A tyrosine stands out at this site on the bacterial ribonuclease VapC: it is the only one there, among hydrophobic side chains and charges of both signs. The binder is an 85-residue helical miniprotein. No affinity measurement lies behind what follows; structures and outcomes alike are predictions.

Target sequence: MGLMLNTNVFIHSERSKSQIDFSPWEEYGDVYISAVTVSELLVGVHYADNESRRARRSAFVESILSKVPVLDFNTEVARVHAGLFASLSRQGMMIGAHDLIISATALVHNCAVLTENKNEFERVPGLETILFIKT

Starting binder: NYEELKNMSPEELEEFVDEIADEILEEYSASGDDDDDDDDELLIFLLSIMIRDIAAYAGMDPEESQEIVDRVVDRVEERIEKRRQ

Predicted complex (target, then binder):
Amino acid sequence: MGLMLNTNVFIHSERSKSQIDFSPWEEYGDVYISAVTVSELLVGVHYADNESRRARRSAFVESILSKVPVLDFNTEVARVHAGLFASLSRQGMMIGAHDLIISATALVHNCAVLTENKNEFERVPGLETILFIKT
Amino acid sequence: NYEELKNMSPEELEEFVDEIADEILEEYSASGDDDDDDDDELLIFLLSIMIRDIAAYAGMDPEESQEIVDRVVDRVEERIEKRRQ
Repeated sequence: MGLMLNTNVFIHSERSKSQIDFSPWEEYGDVYISAVTVSELLVGVHYADNESRRARRSAFVESILSKVPVLDFNTEVARVHAGLFASLSRQGMMIGAHDLIISATALVHNCAVLTENKNEFERVPGLETILFIKT
Repeated sequence: NYEELKNMSPEELEEFVDEIADEILEEYSASGDDDDDDDDELLIFLLSIMIRDIAAYAGMDPEESQEIVDRVVDRVEERIEKRRQ
């Protein structure tokens, strides 16, 4: 089983000025990020307003990519995503577009989602959501 | 929650994300003596990503989203600058 991170985990690391300790969640195995999370980070790199800022952001993203495997949005994920989209939409329980992609990716790869905000992810049937509480 | 986001005007959304950024910056500043320019820039980077995602979910086009990002980030940078004085 794996542990899926999203962008909020990196914001938390900066807020506390410490590296995140994953020891409490070692039973979930390896840590992953979704390709859509990579896209979000790289958009921020491209929108840097000067070269020094862009280079600094790029180095941060490349450091993550060197350490954390990325899970792609492939056809298997797309099939799960489409089913979730239709089901949640019919129930009036839709979640954010990127969160739904992350959820579908996590389901396909048997990952739990580590997040500071469980409310949206808890709407996804079969998805294990782990509340990340800072101390 | 995200359903409330879809009903917000652009002005309401900007105030919402500005409040979130303030909370994050307040907790960041409470960490004290280890502030430096590199850490501040990384925080601003990650905040800009969060703000853009929220605005896109609320149905804003990329230009509107970027305008909100720019304004909120400018206010965050001003608060960081004041803290260093």

The starting design is the first lead, and it has no reliably placed binding pose.

## Step 1: F45Q

Following F45Q, the binder is predicted to bind more weakly. In the binder's third helix, an aromatic ring gives way to a polar amide, which is less suited to burial. Neither version docks convincingly, so no particular lost contact can be blamed.

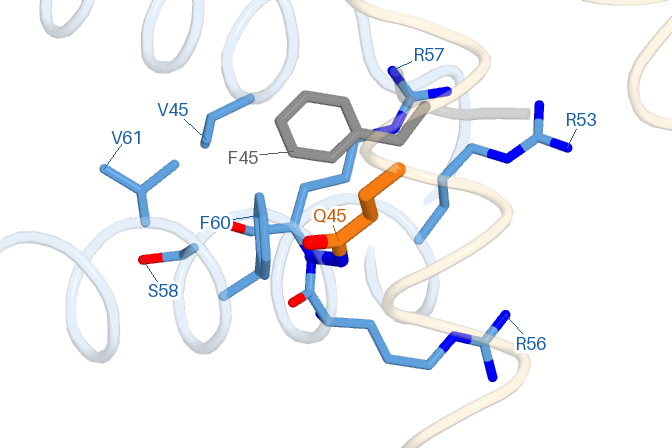
F45Q near target Val45, Arg57, Phe60 and Val61, with the old side chain gray, the new one orange and target residues blue. The close-ups each come from a single predicted structure, whose polar contacts are dashed; only those that persist from model to model count as bonds in the text.

## Step 2: D34Y and I49R

Computed for D34Y with I49R: weaker binding. A loop aspartate becomes aromatic, and a hydrophobic residue in the third helix becomes long and positively charged. Burying that charge could be costly, but the pose remains uncertain and the two effects cannot be separated.

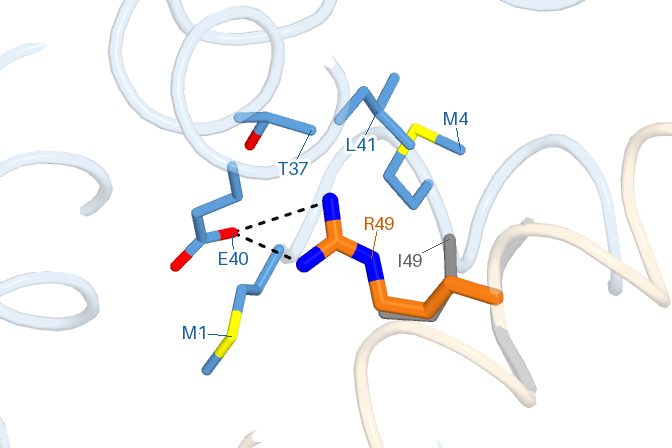
I49R near target Thr37, Glu40 and Leu41, with the old binder laid onto the new pose.

## Step 3: L42F and R52P

The variant with L42F and R52P shows a predicted loss in affinity. Both lie in the third helix, and again there is no dependable pose. Proline lacks the backbone NH that a helix uses for hydrogen bonding, so it is a plausible culprit, though the bulkier phenylalanine may contribute.

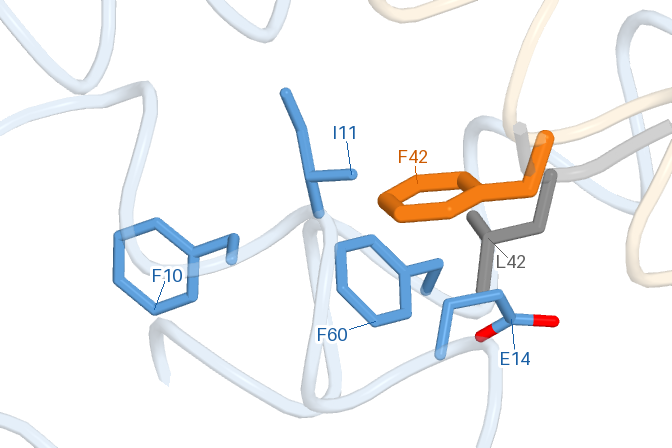
L42F near target Phe10, Ile11, Glu14 and Phe60.

## Step 4: L42R and F45L

Between the current lead and the variant with L42R and F45L, the better predicted binder is the lead. One leucine becomes charged, and the phenylalanine a turn away shrinks. This may erode a hydrophobic face of the third helix, but neither model is secure enough to show it.

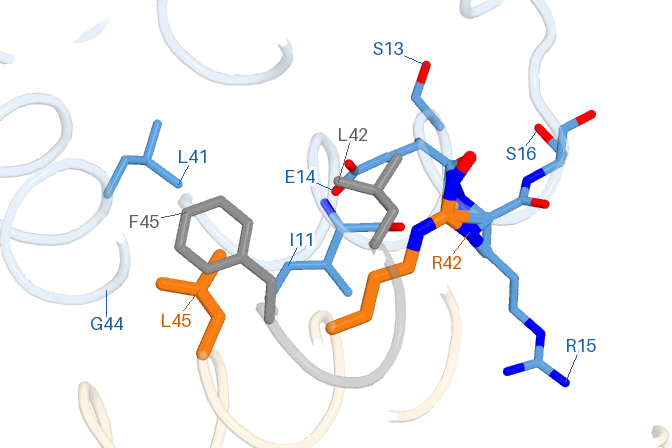
L42R and F45L near target Ile11, Glu14, Arg15, Leu41 and Gly44.

## Step 5: N1L and D53S

If the binder takes on N1L and D53S, its engagement with the target will likely be impaired. The first residue becomes hydrophobic, and the third helix trades an aspartate for a small hydroxyl group. With no trustworthy pose on either side, contacts offer no explanation.

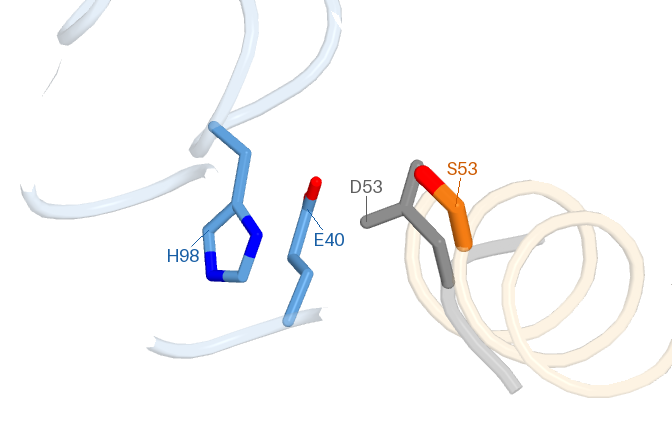
D53S near target Glu40 and His98.

## Step 6: E41M and L42H

The variant with E41M and L42H is expected to be a worse binder than the current lead. At adjacent positions in the third helix, it removes a negative charge and replaces a leucine with a more polar ring. Its placement is also unresolved, and the starting design remains the lead.

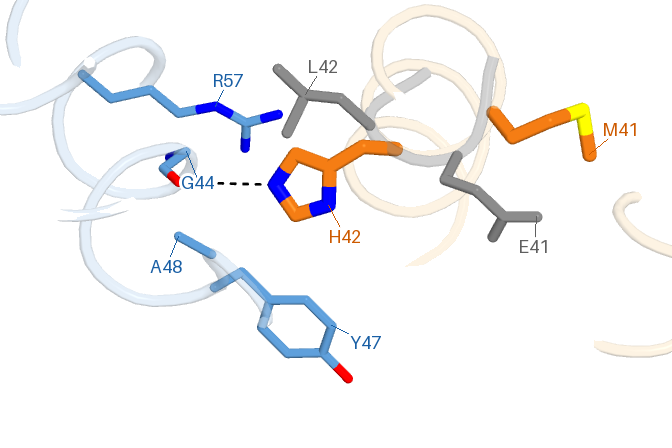
E41M and L42H near target Gly44, Tyr47, Ala48 and Arg57, with the old binder laid onto the new pose.

## Step 7: L43F

Following L43F, predicted binding is stronger, and a credible pose appears for the first time. The new phenylalanine, in the binder's third helix, rests against the target's Ile11. Its ring offers a broader nonpolar surface than leucine does, which probably helps the helix settle into one position. L43F is carried forward.

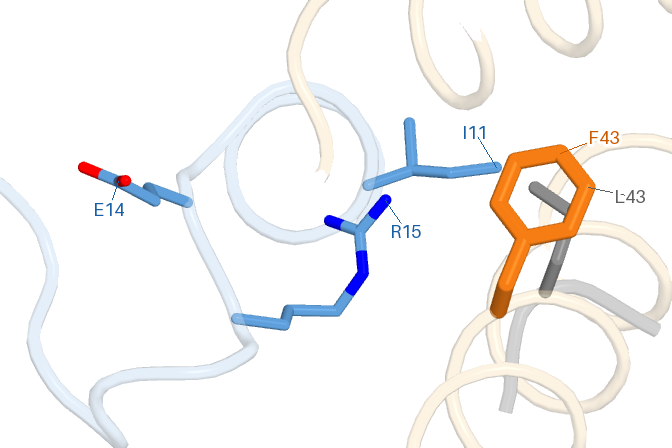
L43F beside target Ile11, Glu14 and Arg15.

## Step 8: E77D

Computed for E77D: weaker binding. In the current lead, Glu77 of the binder's fourth helix forms a salt bridge with the target's Arg53, while the variant has no reliable pose. Aspartate keeps the charge but is one methylene shorter, suggesting that reach matters here. Glu77 stays.

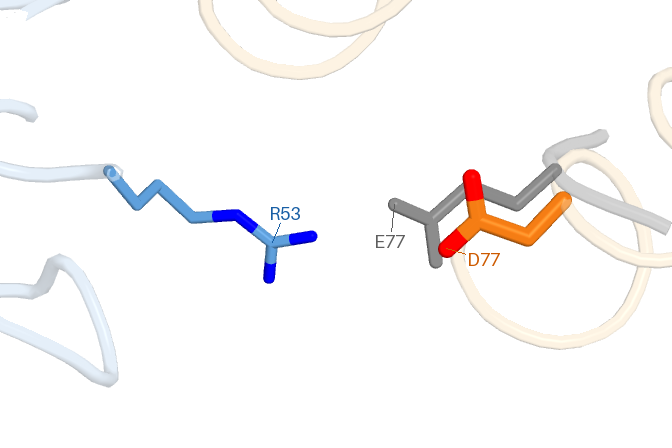
E77D beside target Arg53.

## Step 9: Y28H

Variant Y28H shows essentially no change in predicted affinity. Tyr28, in the binder's second helix, only grazes the target's Arg15, and histidine does the same, so there is apparently little to lose. The binder's Asp39 picks up a salt bridge to that arginine without a clear benefit, and the lead keeps its tyrosine.

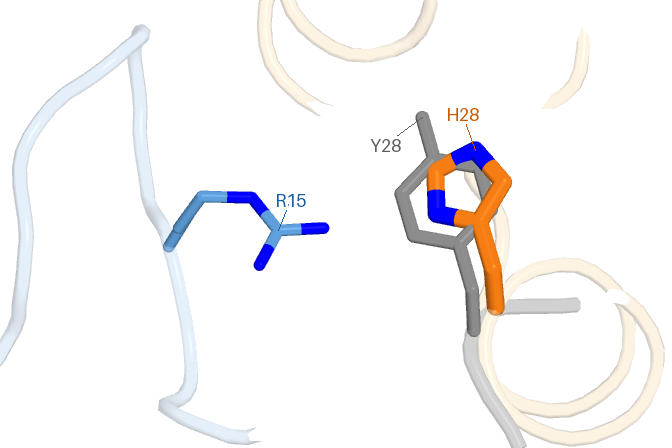
Y28H beside target Arg15.

## Step 10: E41I and F43Y

Between the current lead and the variant with E41I and F43Y, the lead is by far the better predicted binder. Its Glu41 pairs with the target's Arg53 and its Phe43 lies against the target's Ile11, whereas the variant no longer docks convincingly. Isoleucine cannot make a salt bridge, and tyrosine brings a hydroxyl to a nonpolar contact. Either or both could be responsible.

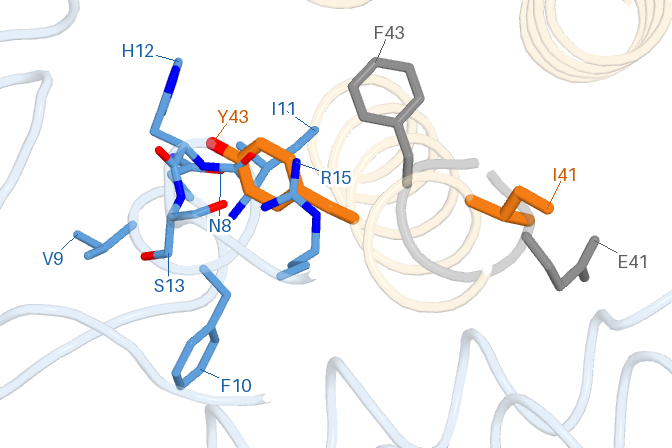
E41I and F43Y laid onto the earlier design's pose, with target Asn8, Phe10, Ile11, His12 and Arg15.

## Step 11: D53Q

If the binder takes on D53Q, its engagement will likely be enhanced. The binder's Asp53, in the third helix, sits close to the target's Glu40, putting two negative charges together. Glutamine is neutral and hydrogen bonds to both Glu40 and Thr7 of the target, apparently turning a repulsion into an attraction.

Serine also removed this charge in step 5, without a predicted gain. That variant carried a second substitution and lacked Phe43, so it is not a clean comparison. D53Q joins the lead.

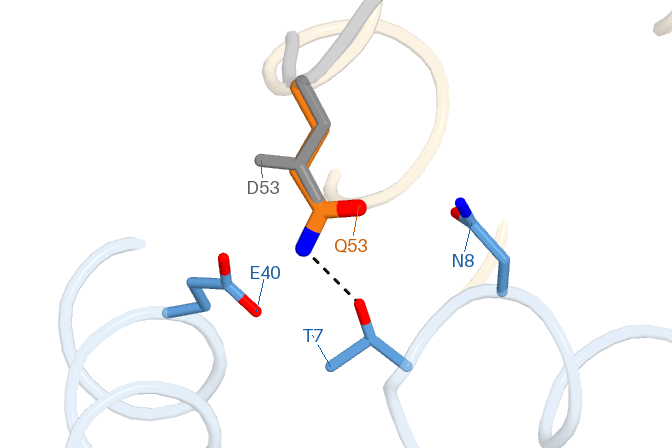
D53Q beside target Thr7, Asn8 and Glu40.

## Step 12: S31D

The S31D variant is expected to be about as good a binder as the current lead. Ser31, in the binder's second helix, has no lasting contact with the target. Aspartate comes near the target's Glu14, a like charge, at little apparent cost, perhaps because water screens the pair. The lead is unchanged.

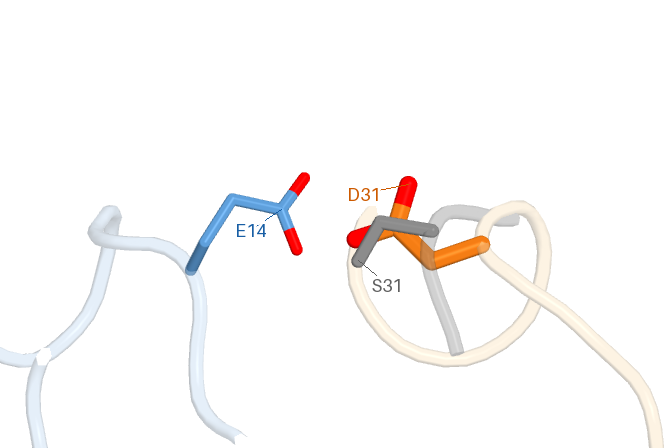
S31D beside target Glu14.

## Step 13: D39S and Q66T

Following D39S and Q66T, the binder is predicted to bind far more weakly. In the lead, Asp39 of the third helix hydrogen bonds to the backbone of the target's Ser18, and Gln66 of the fourth helix leans on the target's Tyr47. The variant cannot be placed with confidence. Both replacements are shorter and may fail to reach those partners, but their shares of the loss are unknown.

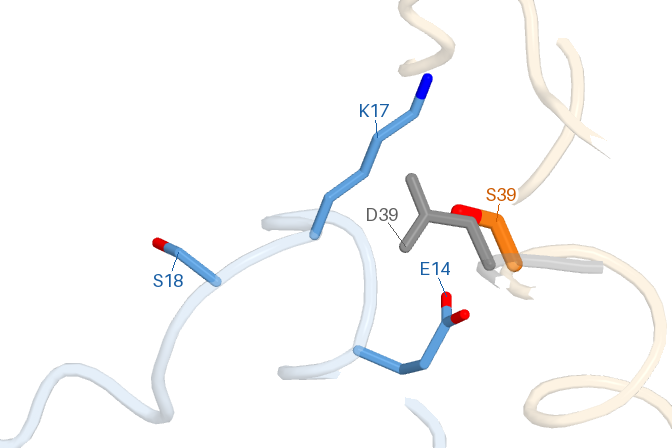
D39S near target Glu14, Lys17 and Ser18.

## Step 14: I24Y

Computed for I24Y: essentially unaltered binding. Ile24, in the binder's second helix, packs against the target's Ile11 and His12. Tyrosine keeps both contacts and adds a hydrogen bond to the target's Glu116. Elsewhere, the binder's Tyr28 settles against target Arg15, while its Gln53 loses the bond to target Thr7. These gains and losses may roughly cancel, and the lead stays as it is.

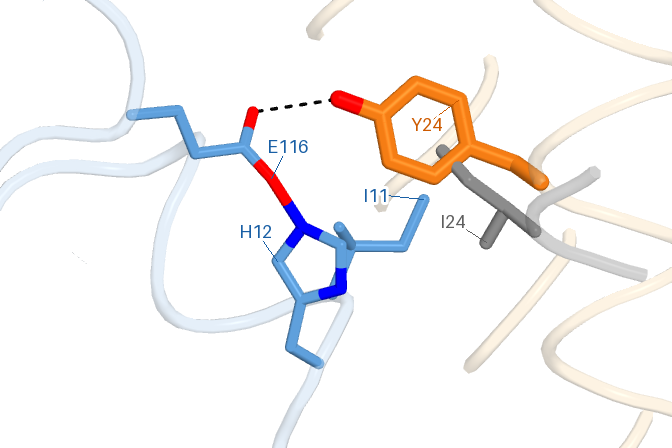
I24Y beside target Ile11, His12 and Glu116.

## Step 15: E27N and E41K

The variant with E27N and E41K shows a large predicted loss in affinity. In the lead, Glu27 of the second helix hydrogen bonds to the target's His12 and forms a salt bridge with its Lys134. The binder's Glu41 pairs with the target's Arg53 and Arg56.

Asparagine removes the first charge, lysine reverses the second beside those arginines, and no reliable pose survives. Every variant replacing Glu41 has fared worse, although each also carried another substitution.

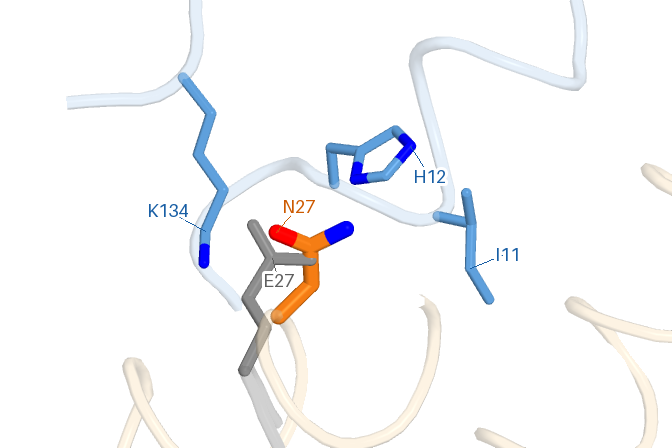
E27N laid onto the earlier design's pose, with target Ile11, His12 and Lys134.

## Step 16: S31D and Y57D

Between the current lead and the variant with S31D and Y57D, the better predicted binder is the variant. Where Ser31 had no steady partner, the binder's Asp31 now forms a salt bridge with the target's Lys134. In the third helix, Tyr57 gives up a hydrogen bond to the target's Asp99, leaving an aspartate near that like charge, which does not itself explain a gain.

Nearby contacts shift as well. The binder's Ile49 gains packing against target Glu40, and its Gln53 trades hydrogen bonds to target Thr7 and Glu40 for a hydrogen bond and packing with target His98. Since S31D alone made little difference to this same lead, the benefit seems to need Y57D, alone or in combination. Removing the large ring may let the helix seat differently. Both are carried forward.

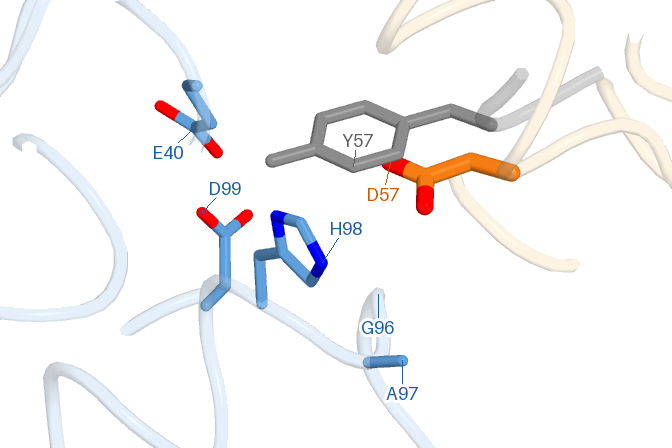
Y57D near target Glu40, Gly96, Ala97, His98 and Asp99.

## Step 17: I24Y and I49V

If the binder takes on I24Y and I49V, its engagement will likely be enhanced. Tyr24 retains the isoleucine's contacts with the target's Ile11 and His12, and adds both packing and a hydrogen bond with its Glu116. Val49 touches the same target residues as Ile49 did: Thr7, Glu40 and Leu41. The binder's Arg52 also gains contact with target Val43, and its Gln53 with target Glu40.

The smaller valine may allow the third helix a closer fit. I24Y alone was neutral on an earlier lead, but I49V is never tested alone, so the credit stays with the pair. Both join the lead.

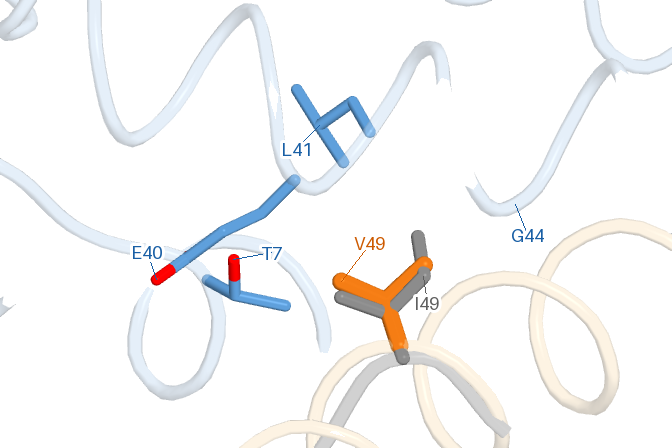
I49V beside target Thr7, Glu40, Leu41 and Gly44.

## Step 18: E3D

The E3D variant is expected to be about as good a binder as the current lead. Glutamate and aspartate at this position in the first helix both form a salt bridge with the target's Arg123. Unlike the pairing at binder position 77, this one appears to tolerate a shorter side chain. Glu3 stays.

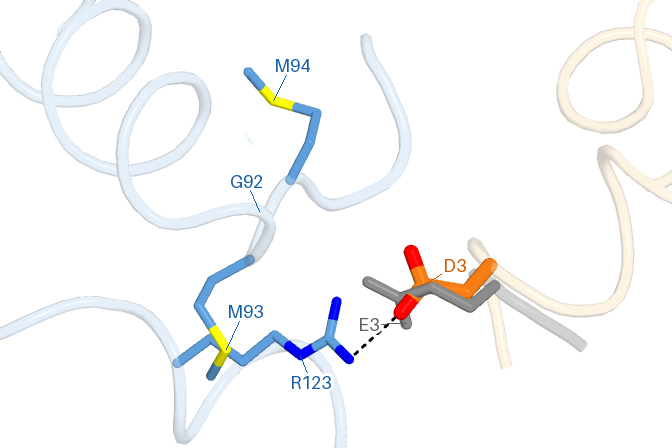
E3D near target Gly92, Met93, Met94 and Arg123.

## The resulting design

The best design overall is the lead from step 17, carrying I24Y, S31D, L43F, I49V, D53Q and Y57D. It is predicted to bind far better than the starting design, and its interface is modelled with confidence.

Final binder: NYEELKNMSPEELEEFVDEIADEYLEEYSADGDDDDDDDDELFIFLLSVMIRQIAADAGMDPEESQEIVDRVVDRVEERIEKRRQ

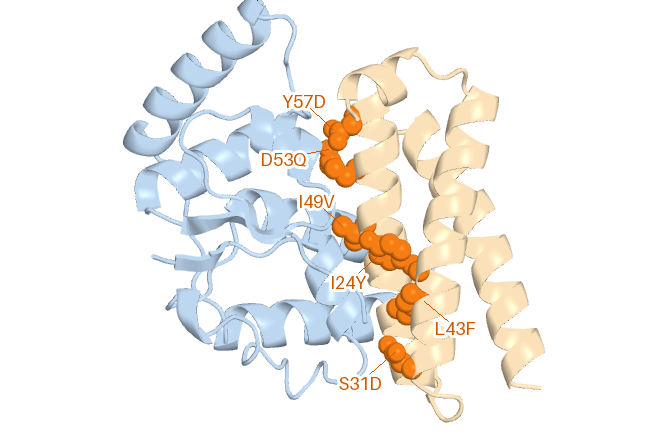
The whole final complex, with the target pale blue, the binder pale orange and side chains that differ from the start as orange spheres.

## What this target wants from a binder

The predictions favor a hydrophobic face on the binder's third helix. Phe43, Leu46, Leu47 and Met50 gather around the target's Ile11, while Leu42, Phe45 and Leu46 meet its Phe60. Binder Phe45 also lies across target Leu41, Gly44, Val45, Arg57 and Val61. Phenylalanine at binder position 43 has direct support from a single substitution, as does neutral glutamine at 53, beside the target's Glu40 and His98. A compact valine suits binder position 49, at least together with Tyr24, which spans target Ile11, His12 and Glu116.

Around this core, the models favor acids facing the target's basic residues. Binder Asp38, Glu41 and Glu77 serve the cluster of Arg53, Arg56 and Arg57, with the full length of glutamate preferred at 77. Binder Glu27 meets target His12 and Lys134, Asp31 ends up paired with target Arg15, and either acid at position 3 reaches target Arg123. The binder's Arg52 and Gln66 rest against the target's Tyr47.

The predictions argue against polar or charged replacements on the hydrophobic face, proline in the third helix, aspartate at binder position 53, and loss of the acids at 27 and 41. Shortening binder residues 39 and 66 together is also disfavored. Many of these warnings rest on paired substitutions or uncertain poses. Nearby like charges are not always prohibitive, since the best design keeps Asp57 beside the target's Asp99, and an extra contact does not always improve predicted binding.